Designing a minibinder against a Fagales FBD domain-containing protein

The site on this FBD domain-containing protein from Fagales posed a mixed chemical problem. Its exposed strand edges needed backbone hydrogen-bond partners, while the nonpolar side chains around them were interspersed with charged ones. The starting binder, 76 residues long, met this surface with strands and a helix.

Target sequence (possibly one domain of the protein): MVPNIQSRQALTYAVEVAELLPHMPIFKNLEYLAFDESLVNLDSVALLKILQKSPCLKTMEFYGEINLSLDCERNDRILDPVPPCFLSQLNCIKVCNYEGDEKELSAVKILLKNAVALDKMVITCSHHFVEDLENLKKVHEQLLKLRRGSKHCELVFDLYLS

Starting binder: MAITIAEQVLYNEETKRYYAVWSITIYDEDTGEKLLNIKLYDDAFGGYETEEEAEKRSDEMFELMEEAVEEYEKSR

Folding the sequences together gives this model.
């Protein structure tokens, strides 16, 4: 079954995906990745492999939540080895629909630590925070405390994207 | 596990240019659960003046991905 994709051409293969991805071409002109999933696990091997194939990437945008797997026991191995784009080209990360739970905060922490060329991280909190401004303030303060691998990284905190 | 590779061309009303876009979807073929769905946007050249130029670009990368999968399948 082909996933819900509106496209000119699509092909589907039943394969060992982790073994296939190293063989994919280098996306040498790719500057923008968007993740349409409601939830993206930052410790995904597939994600790491795609990032390694994207040396000129400038922007990543997560439309849903990001988190870490419950089964991940070594957080220092996430994004290991650090993708080359994180060291030079990746200057903007956008996180939409931020819910503020502990796994999501941990995922943001790892992104900020490893994206050493980052100019800006834009975090847009989910609509739910409109009804709980005290929690919104707490979440903002938690994010401001995070260490940044990039000295000039600006944290843009937004409640409403409409 | 399954992987879907796809390509499309999008028109941007602000720039009035056409863009090549690829997608990679990884899912559990038994349950249909999407594990990763990524759109890759070719923005390096500010887009293309004509739809045909963008289509040629998106076809080129799609063919490279198709070749990679086919070579992998043969090596198994």
């Amino acid at each position: 079954m082909v996933p819900n994709i509106q496209s000119r051409q699509a092909l589907t293969y039943a394969v060992e995906v982790a073994e296939l991805l190293p063989h994919m071409p280098i996306f040498k002109n790719l500057e923008y990745l968007a993740f349409d999933e409601s939830l993206v696990n930052l410790d995904s091997v597939a994600l790491l492999k795609i990032l390694q194939k994207s040396p000129c990437l400038k922007t990543m945008e997560f439309y849903g939540e990001i988190n870490l797997s419950l089964d991940c026991e070594r957080n220092d191995r996430i994004l290991d080895p650090v993708p080359p784009c994180f060291l030079s080209q990746l200057n903007c990360i956008k996180v939409c629909n931020y819910e503020g739970d502990e796994k999501e905060l941990s995922a943001v922490k790892i992104l900020l630590k490893n994206a050493v060329a980052l100019d800006k991280m834009v975090i847009t909190c989910s609509h739910h925070f409109v009804e709980d401004l005290e929690n919104l303030k707490k979440v903002h303060e938690q994010l401001l405390k995070l260490r940044r691998g990039s000295k000039h990284c600006e944290l843009v905190f937004d409640l409403y994207l409409s | 596990m399954a992987i879907t590779i796809a390509e499309q061309v999008l028109y941007n009303e602000e720039t009035k240019r056409y863009y090549a876009v690829w997608s990679i979807t990884i899912y559990d073929e038994d349950t249909g659960e999407k594990l990763l769905n990524i759109k890759l946007y070719d923005d390096a050249f500010g887009g293309y003046e004509t739809e045909e130029e963008a289509e040629k670009r998106s076809d080129e990368m799609f063919e490279l991905m198709e070749e990679a999968v086919e070579e992998y399948e043969k090596s198994r």

All structures were computed, and every change in binding reflects a model's assessment of the interface, not a measurement. Each mutant was made from the best binder so far, called the template, and compared with it.

Y72K replaced a tyrosine in the binder's helix that rested against target V15, E19, L20 and H23. The mutant was flagged as probably binding far more loosely than the template. The model could not place it with confidence, so its contacts were unknown. A thin, charged lysine presumably could not cover that patch as the ring had.

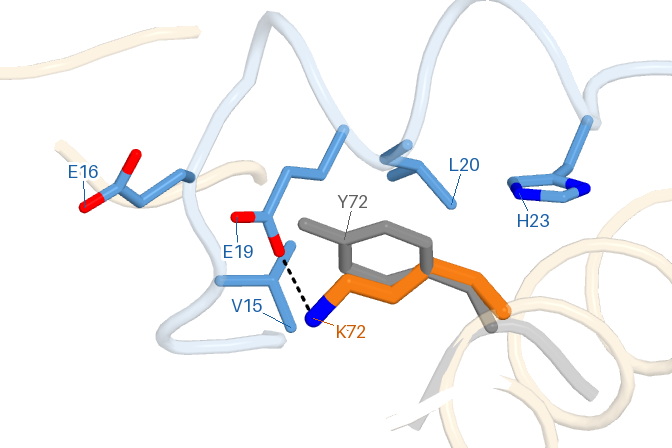
Y72K near target V15, E19, L20 and H23, with the old side chain in gray, the new one in orange and target residues in blue. Here and below, any dashes link polar atoms that lie close in one sampled model; the text counts only contacts that most of the models share.

A6L enlarged an alanine in the binder's first strand that touched target A10. Taken alone, this mutant was predicted to bind less tightly than the template. No reliable pose emerged, and leucine may have been too bulky for the space beside the paired strands.

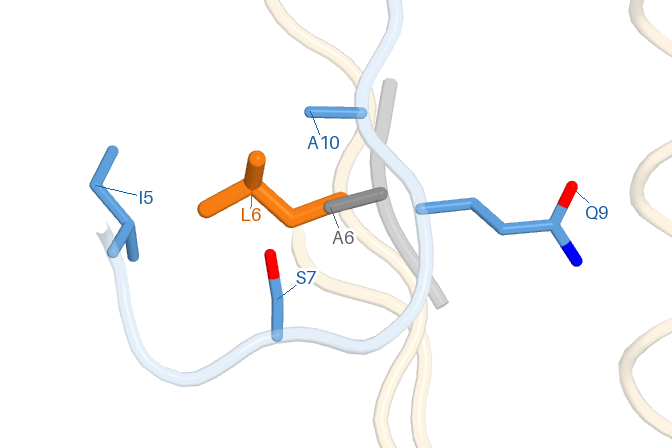
A6L with target I5, S7, Q9 and A10.

L64V shortened a helix leucine that lay against target P25. Engineered into the template, it loosened predicted binding. The binder's placement became uncertain. Valine has less reach than leucine and suits a helix less well, and either could have mattered.

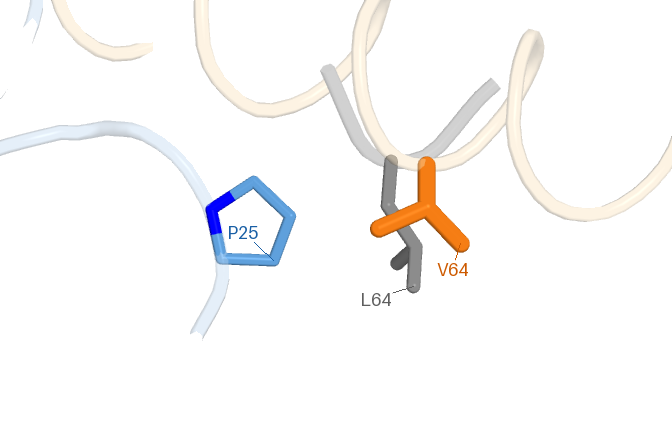
L64V beside target P25.

E66K reversed the charge of a helix residue in contact with target L11. The mutant was expected to bind more tightly than the template, and it became the new template. Lysine kept the L11 contact, and elsewhere binder D43 no longer sat close to the like-charged target E31. The added positive charge may have suited a rather acidic site, though no new salt bridge supported that idea.

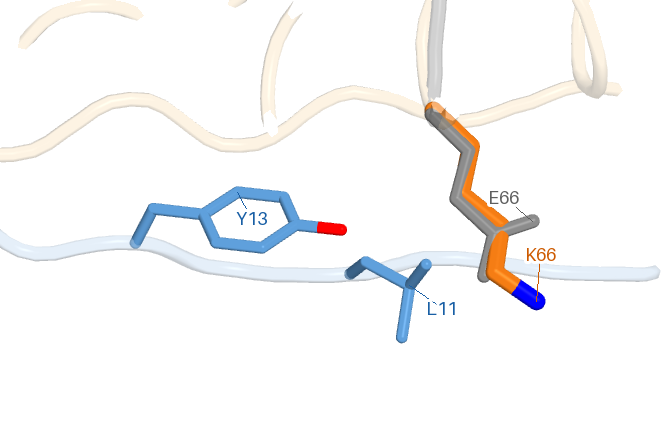
E66K with target L11 and Y13.

I24V trimmed a residue in the binder's second strand that only grazed target F27 and I50. It was flagged as probably a looser binder than the template. Valine made no lasting target contact, and binder A44 lost its contact with target E31. Isoleucine may have been the better fit for a space between the binder's core and the interface.

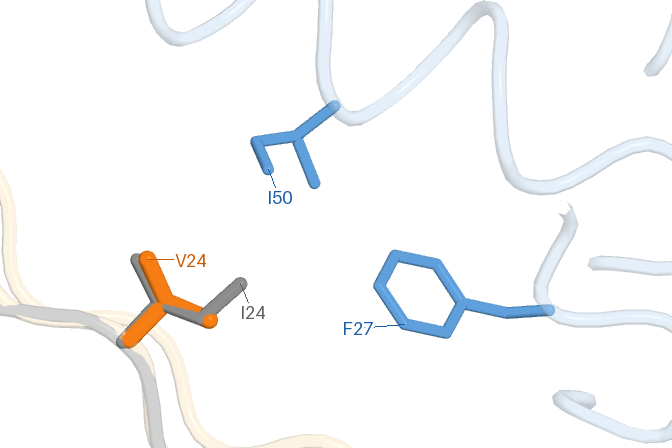
I24V with target F27 and I50.

F62R exchanged a helix phenylalanine that covered target Q9, A10 and L11. On its own, the mutation was predicted to leave binding much weaker than the template's. The model found no dependable arrangement for the complex, likely because a charged group had replaced a ring that shielded the target strand.

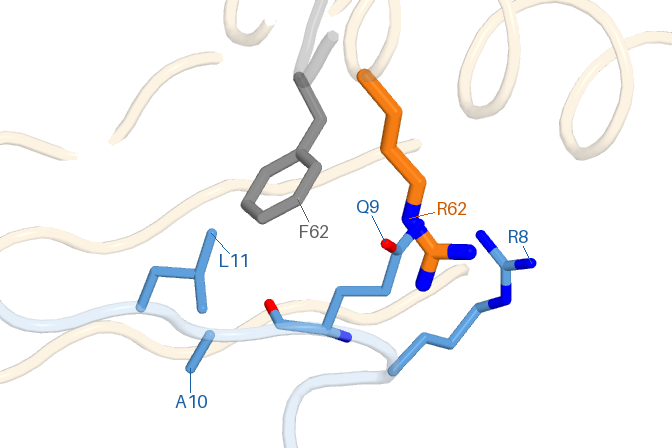
F62R laid onto the earlier design's pose, with target R8, Q9, A10 and L11.

M65K changed a helix methionine nestled against target M24, P25 and F27. In the template, it sharply loosened modelled binding. Again the pose was uncertain. Lysine is about as long and flexible as methionine, so the likely cost was putting a charge in a nonpolar patch.

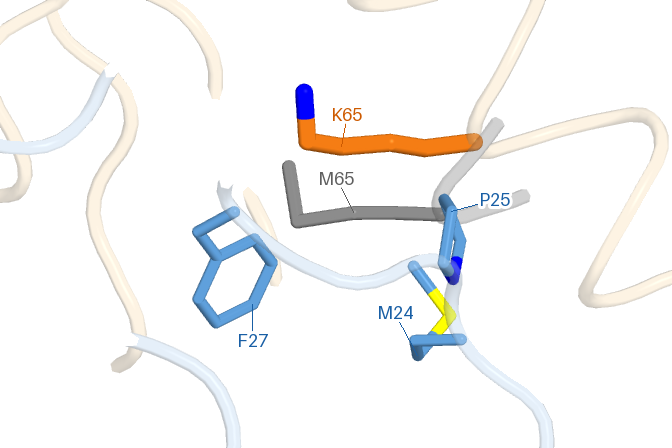
M65K with target M24, P25 and F27.

E63D shortened a helix glutamate that brushed target Q9. The mutant was expected to bind about as well as the template and was not kept. Aspartate had no persistent target contact, while binder N37 picked up one with target E37. The glutamate's glancing contact apparently contributed little.

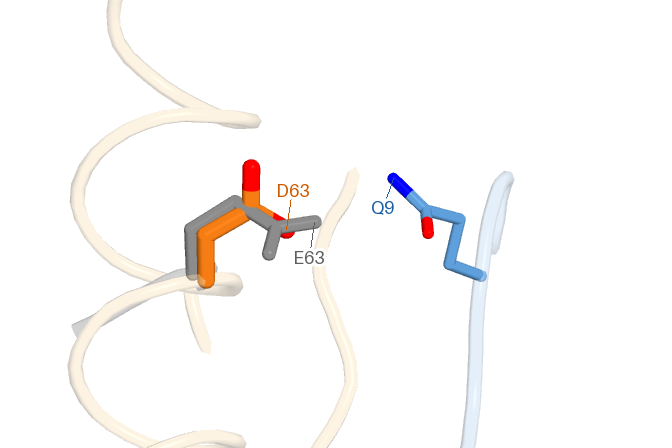
E63D near target Q9.

F45S removed a ring from a binder loop, where it had leaned on target N29. This mutant was flagged as probably binding more tightly than the template, and it was carried forward along with E66K. Serine made no regular target contact, so the contacts did not explain the gain. A small polar residue may simply have suited the loop better.

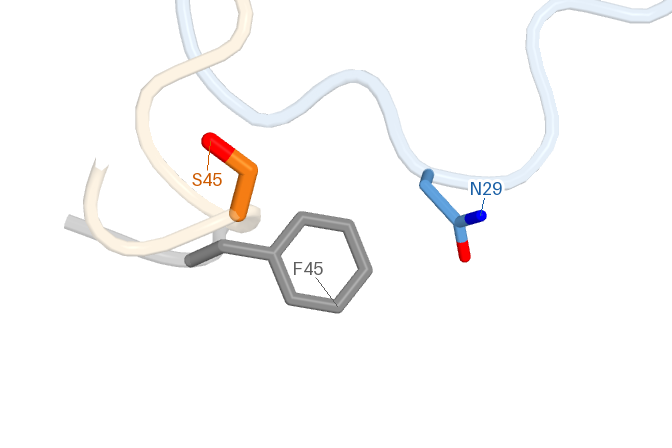
F45S near target N29.

L64P returned to the helix leucine on target P25. Taken alone, it was predicted to bind far less tightly than the template, and the model could not settle on a pose. Proline lacks the amide hydrogen that a helix needs and probably distorted this one. Together with L64V, this suggested that the position needed both reach and a regular helix.

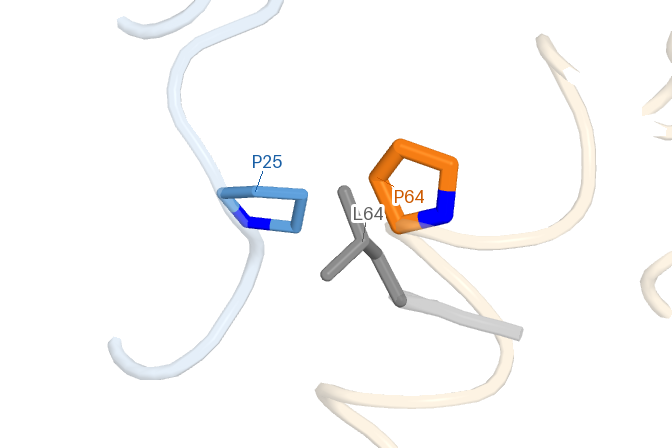
L64P beside target P25.

I24W/Y41F changed the binder isoleucine that skimmed target M24, F27 and I50, and a third-strand tyrosine that lay on target Y32 and paired with its backbone. Together the mutations greatly loosened predicted binding. The tryptophan reached target L20 and M24, while the phenylalanine touched target Y32 and A34 without the backbone hydrogen bond. Despite gains elsewhere, binder E55 lost its salt bridge to target R8, and binder M61 and M65 lost target F27 and M24, respectively. The tryptophan may have wedged the helix away, but the two mutations could not be separated.

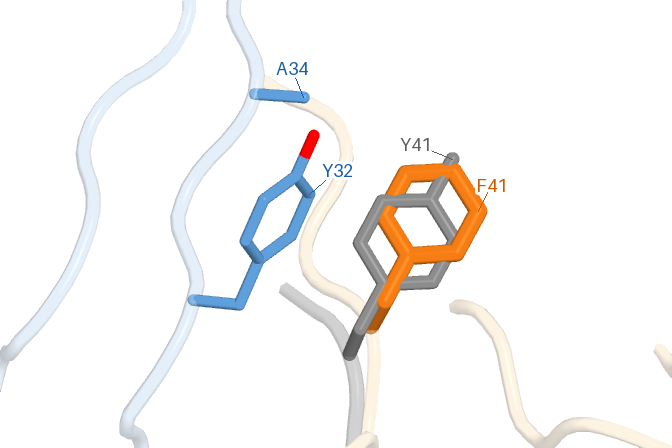
Y41F with target Y32 and A34.

A68L enlarged a helix alanine that sat against target M24. The mutant was expected to bind much less tightly than the template. Leucine touched both target M24 and P25, and binder A44 and E73 gained contacts with target N29 and Y13. The extra contacts did not account for the drop, though the larger side chain may have crowded a close fit.

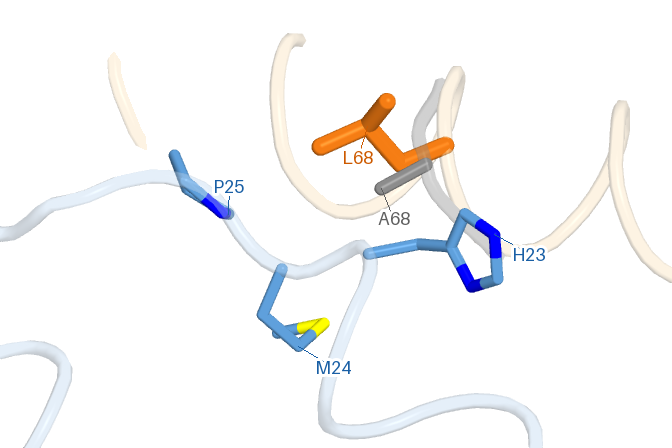
A68L with target H23, M24 and P25.

L10V altered a first-strand leucine with no consistent target contact. Its binding was flagged as probably indistinguishable from the template's, and leucine stayed. Valine also stayed clear of the target and, being nonpolar and at home in strands, likely filled the same structural role.

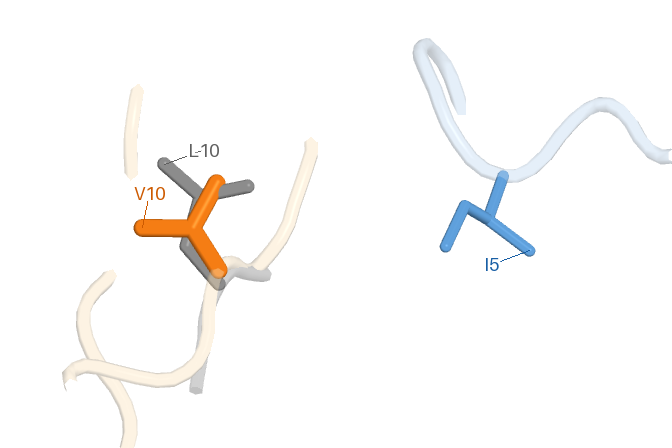
L10V near target I5.

V69Y put a ring in place of a helix valine that met target Y13 and L20. By itself, it was predicted to make binding far weaker than the template's. Tyrosine kept both partners and binder A68 gained target H23, but binder E70 lost its hydrogen bond and packing with target Y13, and binder E73 lost target V15. The added bulk seemed to have shifted the end of the helix.

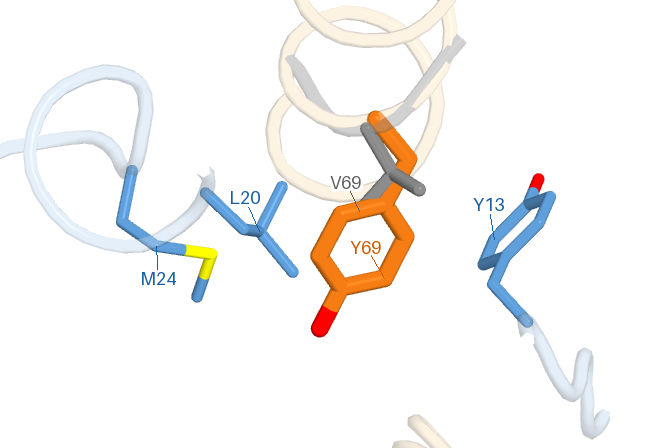
V69Y with target Y13, L20 and M24.

N37D/I38A changed neighbors in the binder's third strand. The asparagine had paired with the backbone of target D36 and touched target D36 and E37, while the isoleucine had contacted target L33, F35 and I50. Engineered into the template, the pair tightened predicted binding and was retained. The aspartate kept the backbone bond despite lying near the like charge of target D36, and the alanine touched only target F35. Binder K39 gained a salt bridge to target D36, and binder I24 settled onto target F27. Less bulk may have let the strand seat better, but neither mutation could be credited alone.

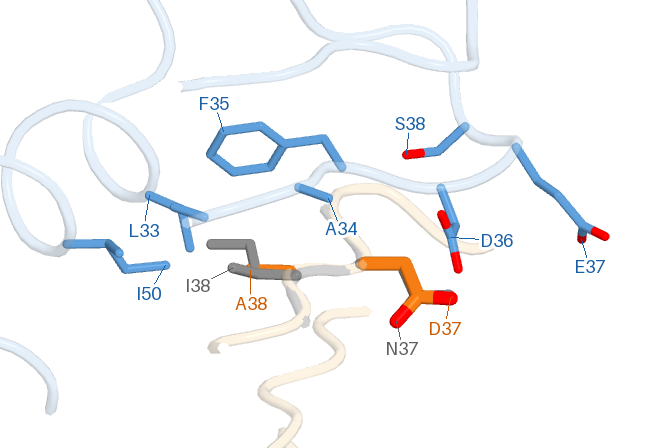
N37D/I38A with target L33, F35, D36, E37 and I50.

L10E placed a charge at the first-strand leucine that lay away from the target. The mutant was expected to bind less tightly than the template and was set aside. Glutamate made no steady target contact either, and the only gain was binder A44 touching target N29. Since valine had been tolerated, the charge may have unsettled the binder's own strand.

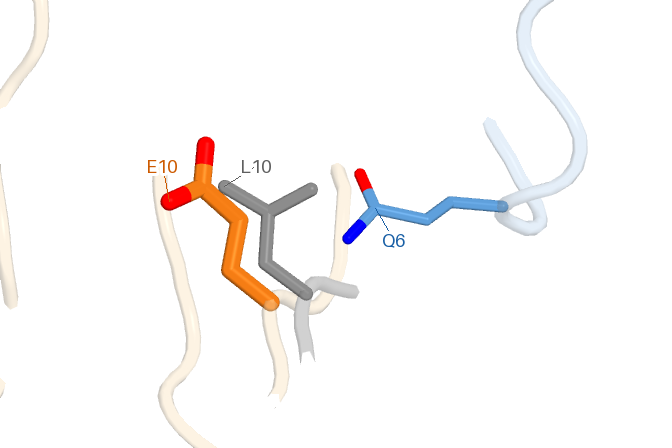
L10E near target Q6.

The best design overall was N37D/I38A/F45S/E66K, with a confidently modelled interface and predicted binding far tighter than that of the starting binder.

Final binder: MAITIAEQVLYNEETKRYYAVWSITIYDEDTGEKLLDAKLYDDASGGYETEEEAEKRSDEMFELMKEAVEEYEKSR

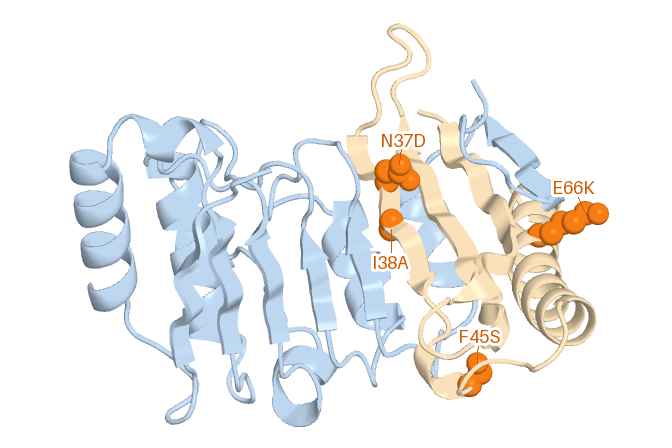
The final complex, with the target in pale blue, the binder in pale orange and side chains that differ from the start as orange spheres.

The predictions favored a binder that paired with two target strand edges. Binder M1, I3, I5 and E7 ran along the target from V15 to R8, and binder D37, K39 and Y41 paired with target D36, A34 and Y32. Salt bridges joined binder E7 and E55 to target R8, and binder K39 to target D36.

On the binder's helix, the model preferred uncharged side chains of well-matched size: aromatic F62 over target Q9 to L11, aromatic Y72 over target V15 and L20, L64 and M65 on the patch around target P25, and compact A68 and V69. Elsewhere on the binder it favored isoleucine at 24, lysine at 66, serine at 45, and D37 and A38 as a pair. It disfavored positive charge at 62, 65 or 72, extra bulk at 6, 68 or 69, valine or proline at 64, and glutamate at 10.